The target is an amidohydrolase-related domain-containing protein from a Betaproteobacteria bacterium.

Target sequence: MLRTLKCPVIALEEHYWDNELAARFVGAEGVRDPEMLKRLYDVGELRLSEMDEAGIDMQILSHGAPSAQKLTGTDAVDLTRRVNDRLQAVVAANPTRFAAFAALPTSDPKAAAAELERTTKLGFKGSRT

Starting binder: SNFDPNDPKDAERFKELVKELFPGSLDIPLPKEGKKIKDKKERREFIEKLREMAEEKAEEEGIENPMVAIMSDREGNILGAMVVPKKDDPLFQ

Predicted complex (target, then binder):
């Protein structure tokens, strides 16, 4: 009996950048080749077309370095929550193509634990720091 | 968090991540160094080969409904691959 469906391909640790979080990067942290930046920010049509071209069925997205780890204070916690909410919306728009690892405000361990619990309930697969 | 395909520690980190997410995963040896496959058609063909290898390994090991997990960078370099069992994973329900 011939198989009618191919084994799915899942790409892990596929990085993206959130505009609000990336705006907090300073100096060399935020410098990338302009074409790479375009591809990092795109979580829609361009990214999906590149996945289709490569034969990748799903990406598990995580924020590229430096991510939320250097952020401090209450603003960092609120920003990280917004970042993860936006990423959840990206997944919800294409749930058969995207899954996500959460960013965490690791400078505040209690807030990071709370955010990990919150995002796990939203369907995130864990976190990448 | 960046993986270096020439660093054995990064290959081990990939395998540990996959096994944490998908218990029961098995390694797929890359048939040749898959790094720096710049041609898009060659990269697609290589990924298809990994898929076939995953299906063969799953059949040998009795894994139903397998998936193949890869780590690739945005330039398309393939840094590692594993066959993963799909059962009970809500990711694909």
């Amino acid at each position: 009996m011939l198989r009618t469906l191919k084994c799915p391909v899942i790409a892990l640790e596929e990085h993206y950048w959130d505009n609000e979080l990336a705006a907090r990067f300073v100096g060399a942290e935020g410098v990338r080749d302009p074409e790479m930046l375009k591809r990092l920010y795109d979580v829609g049509e361009l990214r999906l077309s590149e996945m289709d071209e490569a034969g990748i069925d799903m990406q598990i997205l995580s924020h590229g370095a430096p991510s939320a780890q250097k952020l401090t204070g209450t603003d960092a916690v609120d920003l990280t929550r917004r970042v993860n909410d936006r990423l959840q919306a990206v997944v919800a728009a294409n749930p058969t193509r995207f899954a996500a690892f959460a960013a965490l405000p690791t400078s505040d361990p209690k807030a990071a634990a709370a955010e990990l619990e919150r995002t796990t309930k939203l369907g995130f697969k864990g976190s990448r720091t | 968090s960046n993986f270096d395909p020439n660093d054995p520690k990064d290959a081990e980190r990939f395998k540990e991540l996959v096994k944490e997410l998908f218990p029961g995963s098995l390694d797929i040896p890359l048939p040749k160094e898959g790094k720096k496959i710049k041609d898009k058609k060659e990269r697609r063909e290589f990924i298809e080969k990994l898929r076939e290898m995953a299906e063969e390994k799953a059949e040998e090991e009795g894994i139903e409904n397998p998936m193949v997990a890869i780590m690739s960078d945005r330039e398309g370099n393939i840094l590692g691959a594993m066959v993963v069992p799909k059962k009970d994973d809500p990711l694909f329900q």

All structures here were computed, and every change in binding is a model's prediction rather than a measurement.

## Mutant 1

The binder received R51H, A54Y and M67V. Arg51 had hydrogen-bonded to the backbone of target Cys7 and Gly55 and formed a salt bridge with Asp57. Binder Ala54 had grazed target Cys7, and Met67 had rested on target Pro8 and Ile10.

The mutant ranked far worse, and the starting binder remained the working design. His51 kept only a contact with Cys7, Val67 only Pro8, and Tyr54 found no steady partner. Losing arginine's polar network was a plausible cause, though any of the edits could have contributed.

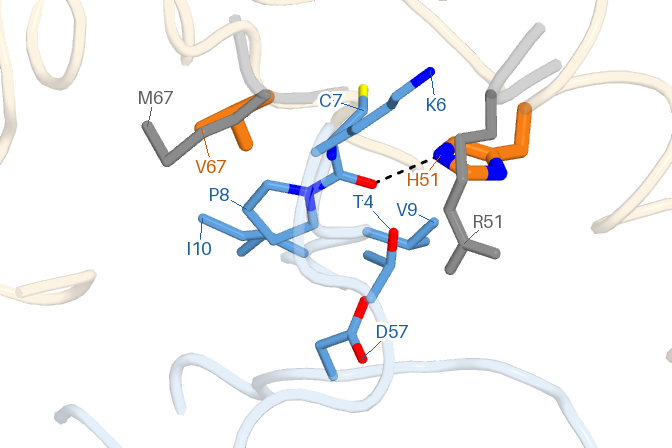
R51H and M67V near target Cys7, Pro8, Ile10 and Asp57, with old side chains gray, new ones orange and target residues blue. Each close-up shows one of several predicted models, with close polar atoms joined by dashes; the text goes by what most predictions agree on, which may be fewer bonds.

## Mutant 2

L21K replaced a leucine lying against target Leu12 and Phe101, and F92I a phenylalanine against target Ile10 and Met58.

Predicted binding was essentially unchanged, so neither edit was kept. Lys21 still reached Phe101, perhaps through its aliphatic stem. Ile92 made no stable contact, but binder Leu91 picked up Ile10, which may have compensated.

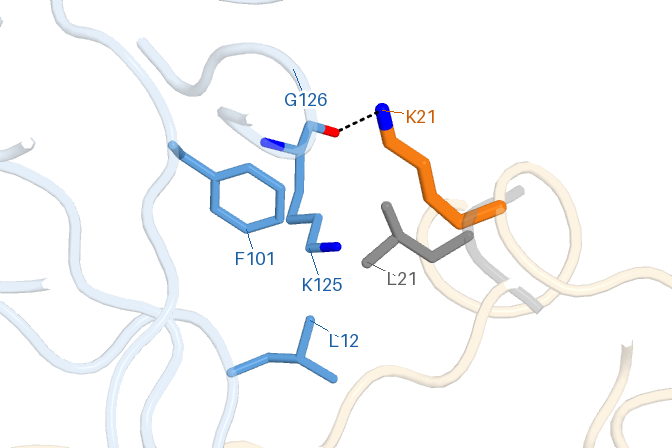
L21K beside target Leu12, Phe101 and Lys125.

## Mutant 3

Next came S1H, A54Y and F92M. Binder Ser1 had brushed target Glu13, His15 and Ala65, binder Ala54 had just reached target Cys7, and Phe92 had covered target Ile10 and Met58.

By the model, this mutant was less likely to bind, and it was dropped. His1 and Tyr54 held no steady contacts, and Met92 only skimmed the phenylalanine's partners. A54Y had now appeared in two unfavorable mutants, hinting that a large ring fitted poorly there.

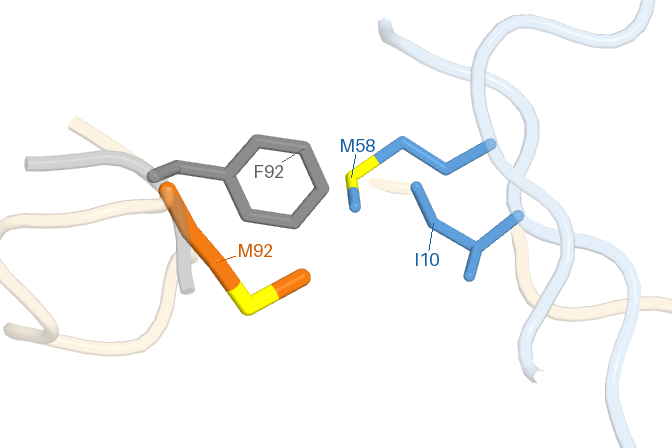
F92M with target Ile10 and Met58.

## Mutant 4

L21I and R43K were both conservative. Leu21 had touched target Leu12 and Phe101, while Arg43 had scarcely met target Ala54.

The pair was computed to be neutral and was set aside. Ile21 retained Phe101 but not Leu12, and Lys43 had no lasting contact. As with lysine, position 21 seemed able to give up Leu12 at little cost.

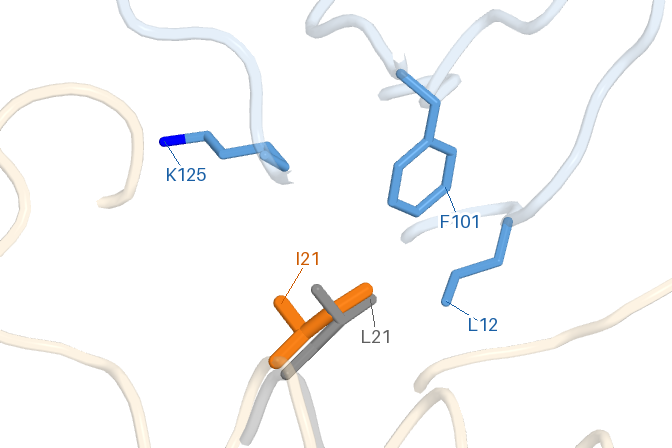
L21I near target Leu12, Phe101 and Lys125.

## Mutant 5

E55W was combined with F92V. Binder Glu55 had formed a salt bridge with target Arg3, and had both leaned on Cys7 and hydrogen-bonded to its backbone. Phe92 had sat on target Ile10 and Met58.

The ranking hardly moved, and the working design stood. Trp55 spread over target Leu5, Lys6 and Cys7, possibly replacing polar interactions with buried surface. Val92 barely reached Met58, again suggesting that the phenylalanine was dispensable.

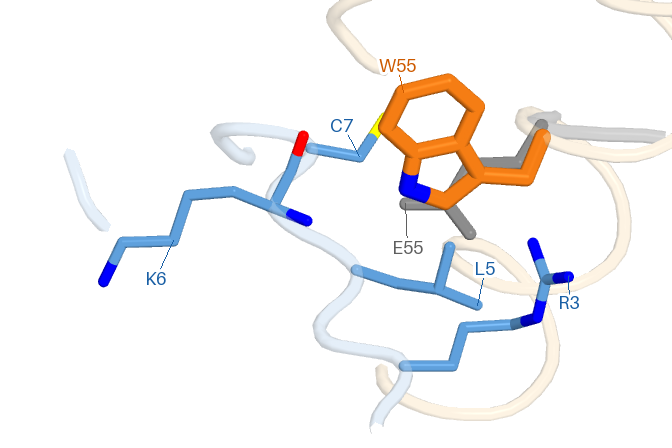
E55W alongside target Arg3, Leu5, Lys6 and Cys7.

## Mutant 6

I47L altered a side chain nestled against target Val9, Ala54 and Ile56. K86E reversed a charge in a binder loop with no steady target contact.

These edits were expected neither to help nor to hurt and were not retained. Leu47 shifted onto target Gly55, and Glu86 still had no partner. A similarly sized aliphatic residue was apparently acceptable at 47.

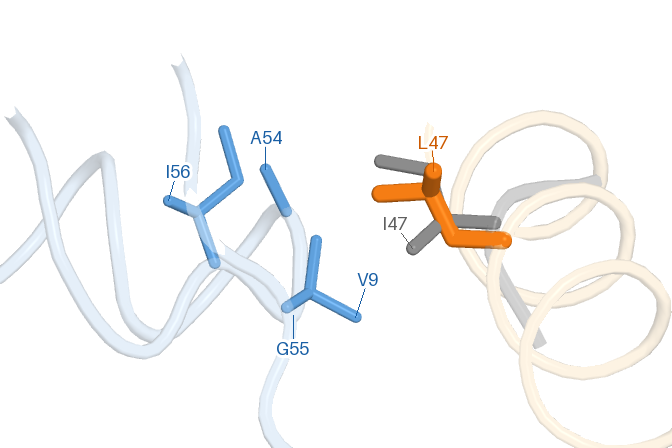
I47L among target Val9, Ala54, Gly55 and Ile56.

## Mutant 7

This mutant carried L17F and F22E. Leu17 had packed against target Leu12 and Phe101, whereas Phe22 had no consistent contact.

It ranked level with the working design, which stayed in place. Phe17 added target Glu13 and Arg128 to the leucine's partners, and Glu22 engaged nothing. Elsewhere binder Arg51 lost its hydrogen bonds to the target backbone, perhaps cancelling any gain.

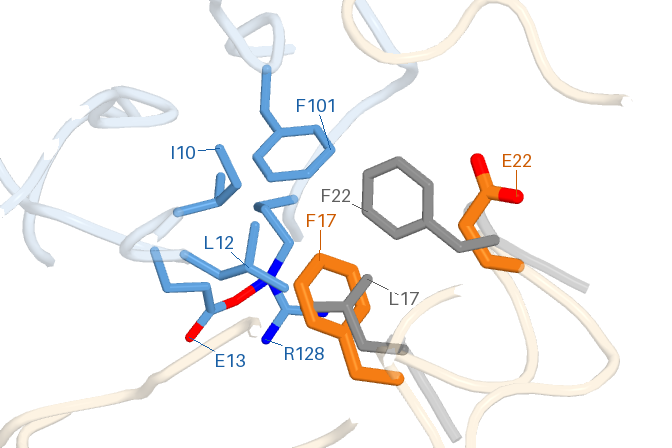
L17F and F22E near target Ile10, Leu12, Glu13, Phe101 and Arg128.

## Mutant 8

The edits were S1E, F3I and K40R. Ser1 had lightly touched target Glu13, His15 and Ala65, Phe3 had rested on target Glu13, and Lys40 had made a salt bridge with target Glu53.

The model saw no real difference, and the edits were left behind. Arg40 preserved the salt bridge, while Glu1 grazed target Ala65 and Thr129 and Ile3 grazed Glu13. The binder's N-terminus probably contributed little.

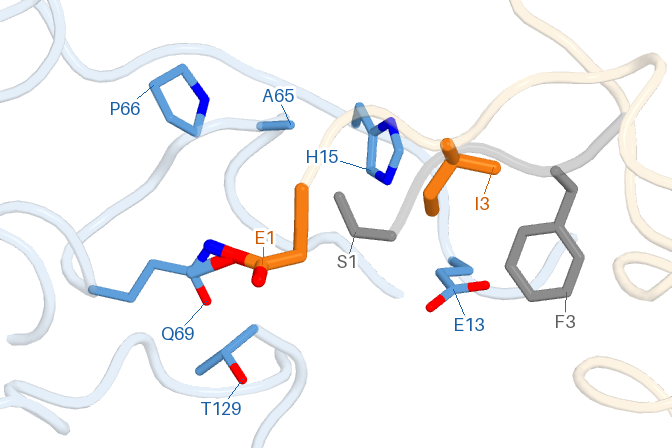
S1E and F3I near target Glu13, His15, Ala65 and Thr129, with the old binder laid onto the new pose.

## Mutant 9

L17I, K49E and F92L came together. Leu17 had contacted target Leu12 and Phe101, Phe92 had contacted target Ile10 and Met58, and Lys49 had no regular partner.

The mutant was predicted to bind more tightly and became the working design, with all three edits. Ile17 lay against target Leu12 and Arg128, Leu92 held Met58, and Glu49 made no steady contact. Binder Ser72 gained a main-chain hydrogen bond to Leu12. That extension of the strand pairing between the proteins may have helped, but no single edit could be credited.

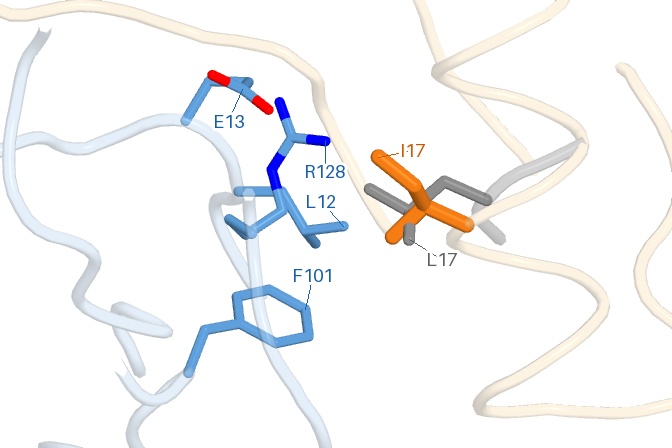
L17I with target Leu12, Glu13, Phe101 and Arg128.

## Mutant 10

L21V, F22L and D27F were made on this background. Leu21 now lay against target Phe101 and Lys125, and neither Phe22 nor Asp27 steadily touched the target.

The combination was computed to be unfavorable and was discarded. Val21 kept only Phe101, Leu22 brushed target Leu12, and Phe27 found no partner. Binder Lys40 also stopped packing against target Glu53. These modest shifts did not identify the cause.

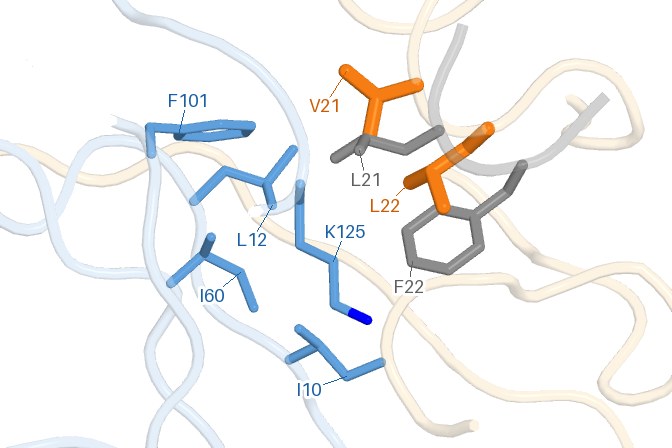
L21V and F22L near target Leu12, Ile60, Phe101 and Lys125.

## Mutant 11

V68K was paired with L92I. Val68 had packed against target Cys7 and Val9 while its main chain hydrogen-bonded to Pro8 and Ile10. Leu92 had touched target Met58.

Binding was predicted to weaken, so the working design was unchanged. Lys68 kept the main-chain bonds and Val9 but lost Cys7, and Ile92 let go of Met58. Since isoleucine at 92 had been tolerated in mutant 2, the likelier problem was a charge in place of a strand-favoring valine on a nonpolar surface.

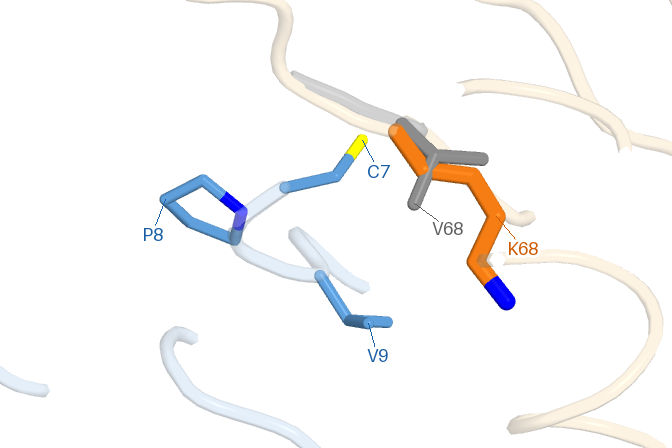
V68K beside target Cys7, Pro8 and Val9.

## Mutant 12

L21V and F22L were tried again, this time without D27F. In the working design, Leu21 touched target Phe101 and Lys125, and Phe22 had no steady partner.

This mutant ranked better and took over as the working design. Val21 settled against target Leu12, Ile60 and Phe101, while Leu22 made no stable contact. Binder Arg13 gained a salt bridge to target Glu13, and binder Glu20 gained one to target Arg128 along with packing on Phe101. The smaller side chains may have let the first helix seat more closely.

The comparison also isolated D27F as the liability in mutant 10. With no steady target contact at that position, its effect was presumably indirect, perhaps through the binder's fold.

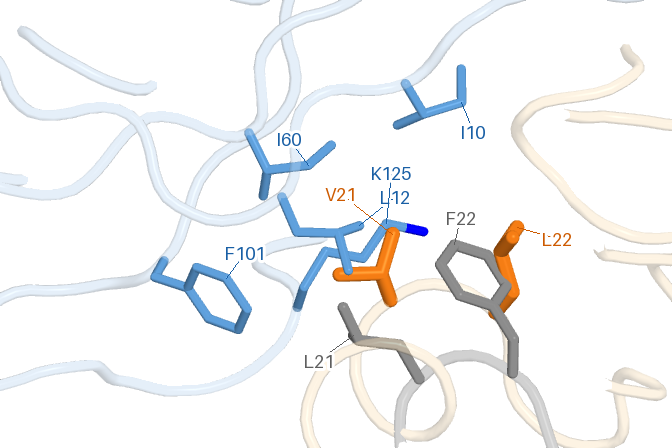
L21V and F22L with target Ile10, Leu12, Ile60 and Phe101.

## Mutant 13

I47F and A54L enlarged two side chains on the binder's second helix. Ile47 had rested on target Val9, and binder Ala54 had just reached target Cys7.

The mutant was far less likely to bind, by the model, and was not kept. No reliable pose emerged, so there were no new contacts to interpret. Crowding was a reasonable guess, as every mutant with a bulkier residue at 54 had fared poorly, but the phenylalanine could also have been responsible.

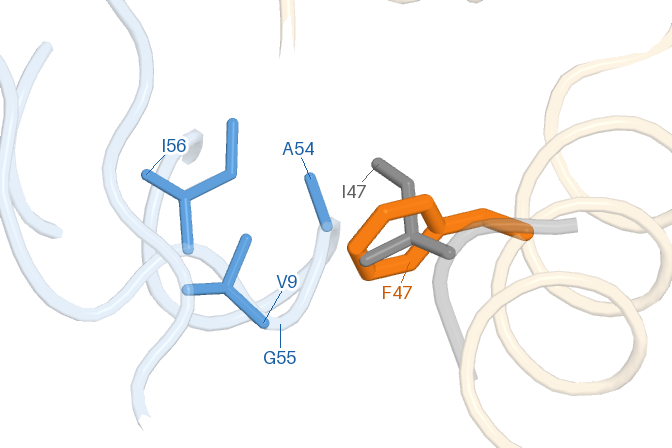
I47F near target Val9, Ala54, Gly55 and Ile56.

## Mutant 14

Here the edits were R51V, E55S and R74H. Arg51 had bonded to the backbone of target Cys7 and Gly55, packed against Cys7 and Val9, and paired with Asp57. Binder Glu55 had leaned on target Cys7, and Arg74 on target Met36, close to the like-charged Arg32.

Predicted binding fell sharply, and the edits were rejected. Val51 touched only Cys7, Ser55 barely did so, and His74 kept Met36. Binder Phe14 and Val21 also came away from target Leu12. Any relief of repulsion at 74 was seemingly outweighed, most plausibly by the loss of Arg51.

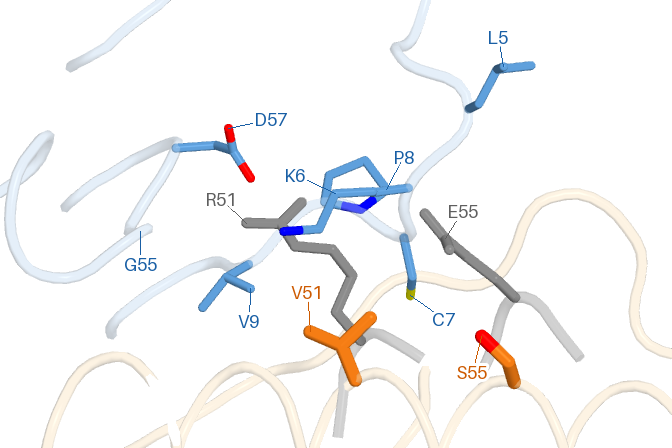
R51V and E55S near target Cys7, Val9, Gly55 and Asp57.

## Mutant 15

This mutant combined E55N, P66L and V68N. Binder Glu55 and Pro66 had both touched target Cys7. Val68 had packed against target Val9 and made main-chain bonds to Pro8 and Ile10.

It ranked much worse and was abandoned. Asn55 moved to target Arg3, yet Leu66 and Asn68 kept their predecessors' partners, so the contacts explained little of the drop. As with lysine, a polar residue at 68 may have suited the nonpolar surface poorly, and losing the proline may have loosened the loop before the strand.

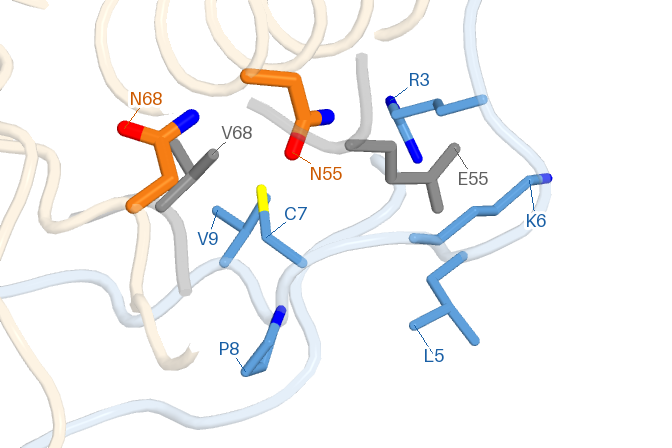
V68N and E55N near target Arg3, Cys7, Pro8 and Val9.

## Mutant 16

I17V shortened a side chain touching target Leu12, Phe101 and Arg128. R51W replaced the arginine that engaged target Cys7, Val9, Gly55 and Asp57.

The edits were expected to hurt and were not adopted. Val17 contacted target Leu12 and Glu13, and Trp51 lay on target Lys6 and Cys7 without the arginine's hydrogen bonds or salt bridge. Ring packing apparently could not replace those interactions, though the smaller valine may have shared the blame.

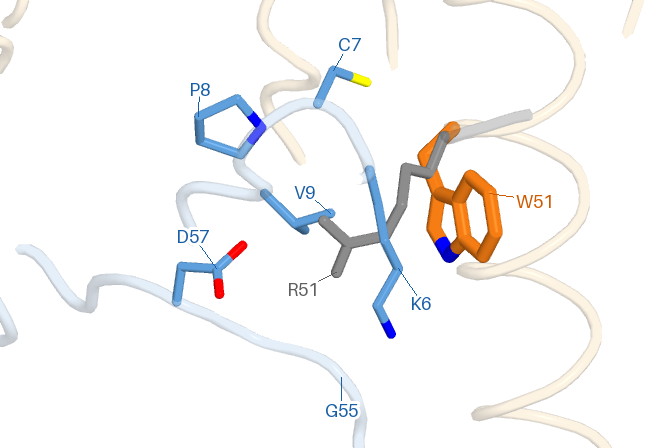
R51W near target Lys6, Cys7, Gly55 and Asp57.

## What the predictions favor

The best design was mutant 12, carrying L17I, L21V, F22L, K49E and F92L. It ranked far better than the starting binder, with a confidently modelled interface.

Final sequence: SNFDPNDPKDAERFKEIVKEVLPGSLDIPLPKEGKKIKDKKERREFIEELREMAEEKAEEEGIENPMVAIMSDREGNILGAMVVPKKDDPLLQ

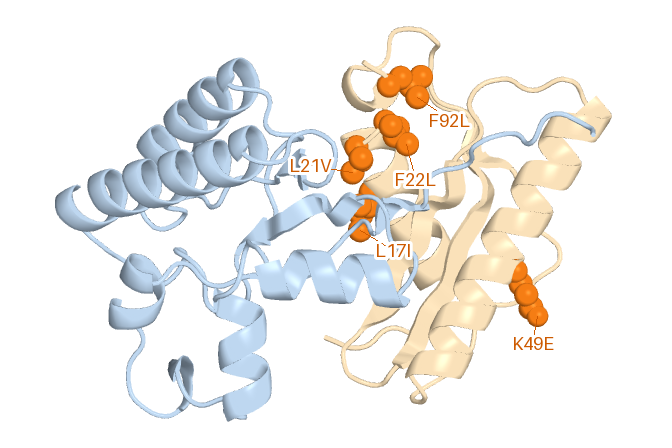
The final complex, with the target pale blue, the binder pale orange and side chains that differ from the start as orange spheres.

The predictions favor a binder strand that pairs with the target's backbone from Pro8 to Leu12, using nonpolar Val68 and Ile70 to cover target Val9. They favor arginine at binder position 51, long enough to reach target Asp57 and able to donate hydrogen bonds to the backbone of Cys7 and Gly55. Every mutant that replaced it ranked lower, although each carried other edits.

Over target Leu12 and Phe101, the best arrangement used binder Ile17 and Val21, with Leu22 behind them and salt bridges from binder Arg13 and Glu20 at the edge. Position 47 accepted isoleucine or leucine, while the N-terminus and position 92 seemed permissive.

The model's results argue against bulk at binder position 54, especially together with a ring at 47, against polar or charged residues at 68, and against phenylalanine in place of Asp27.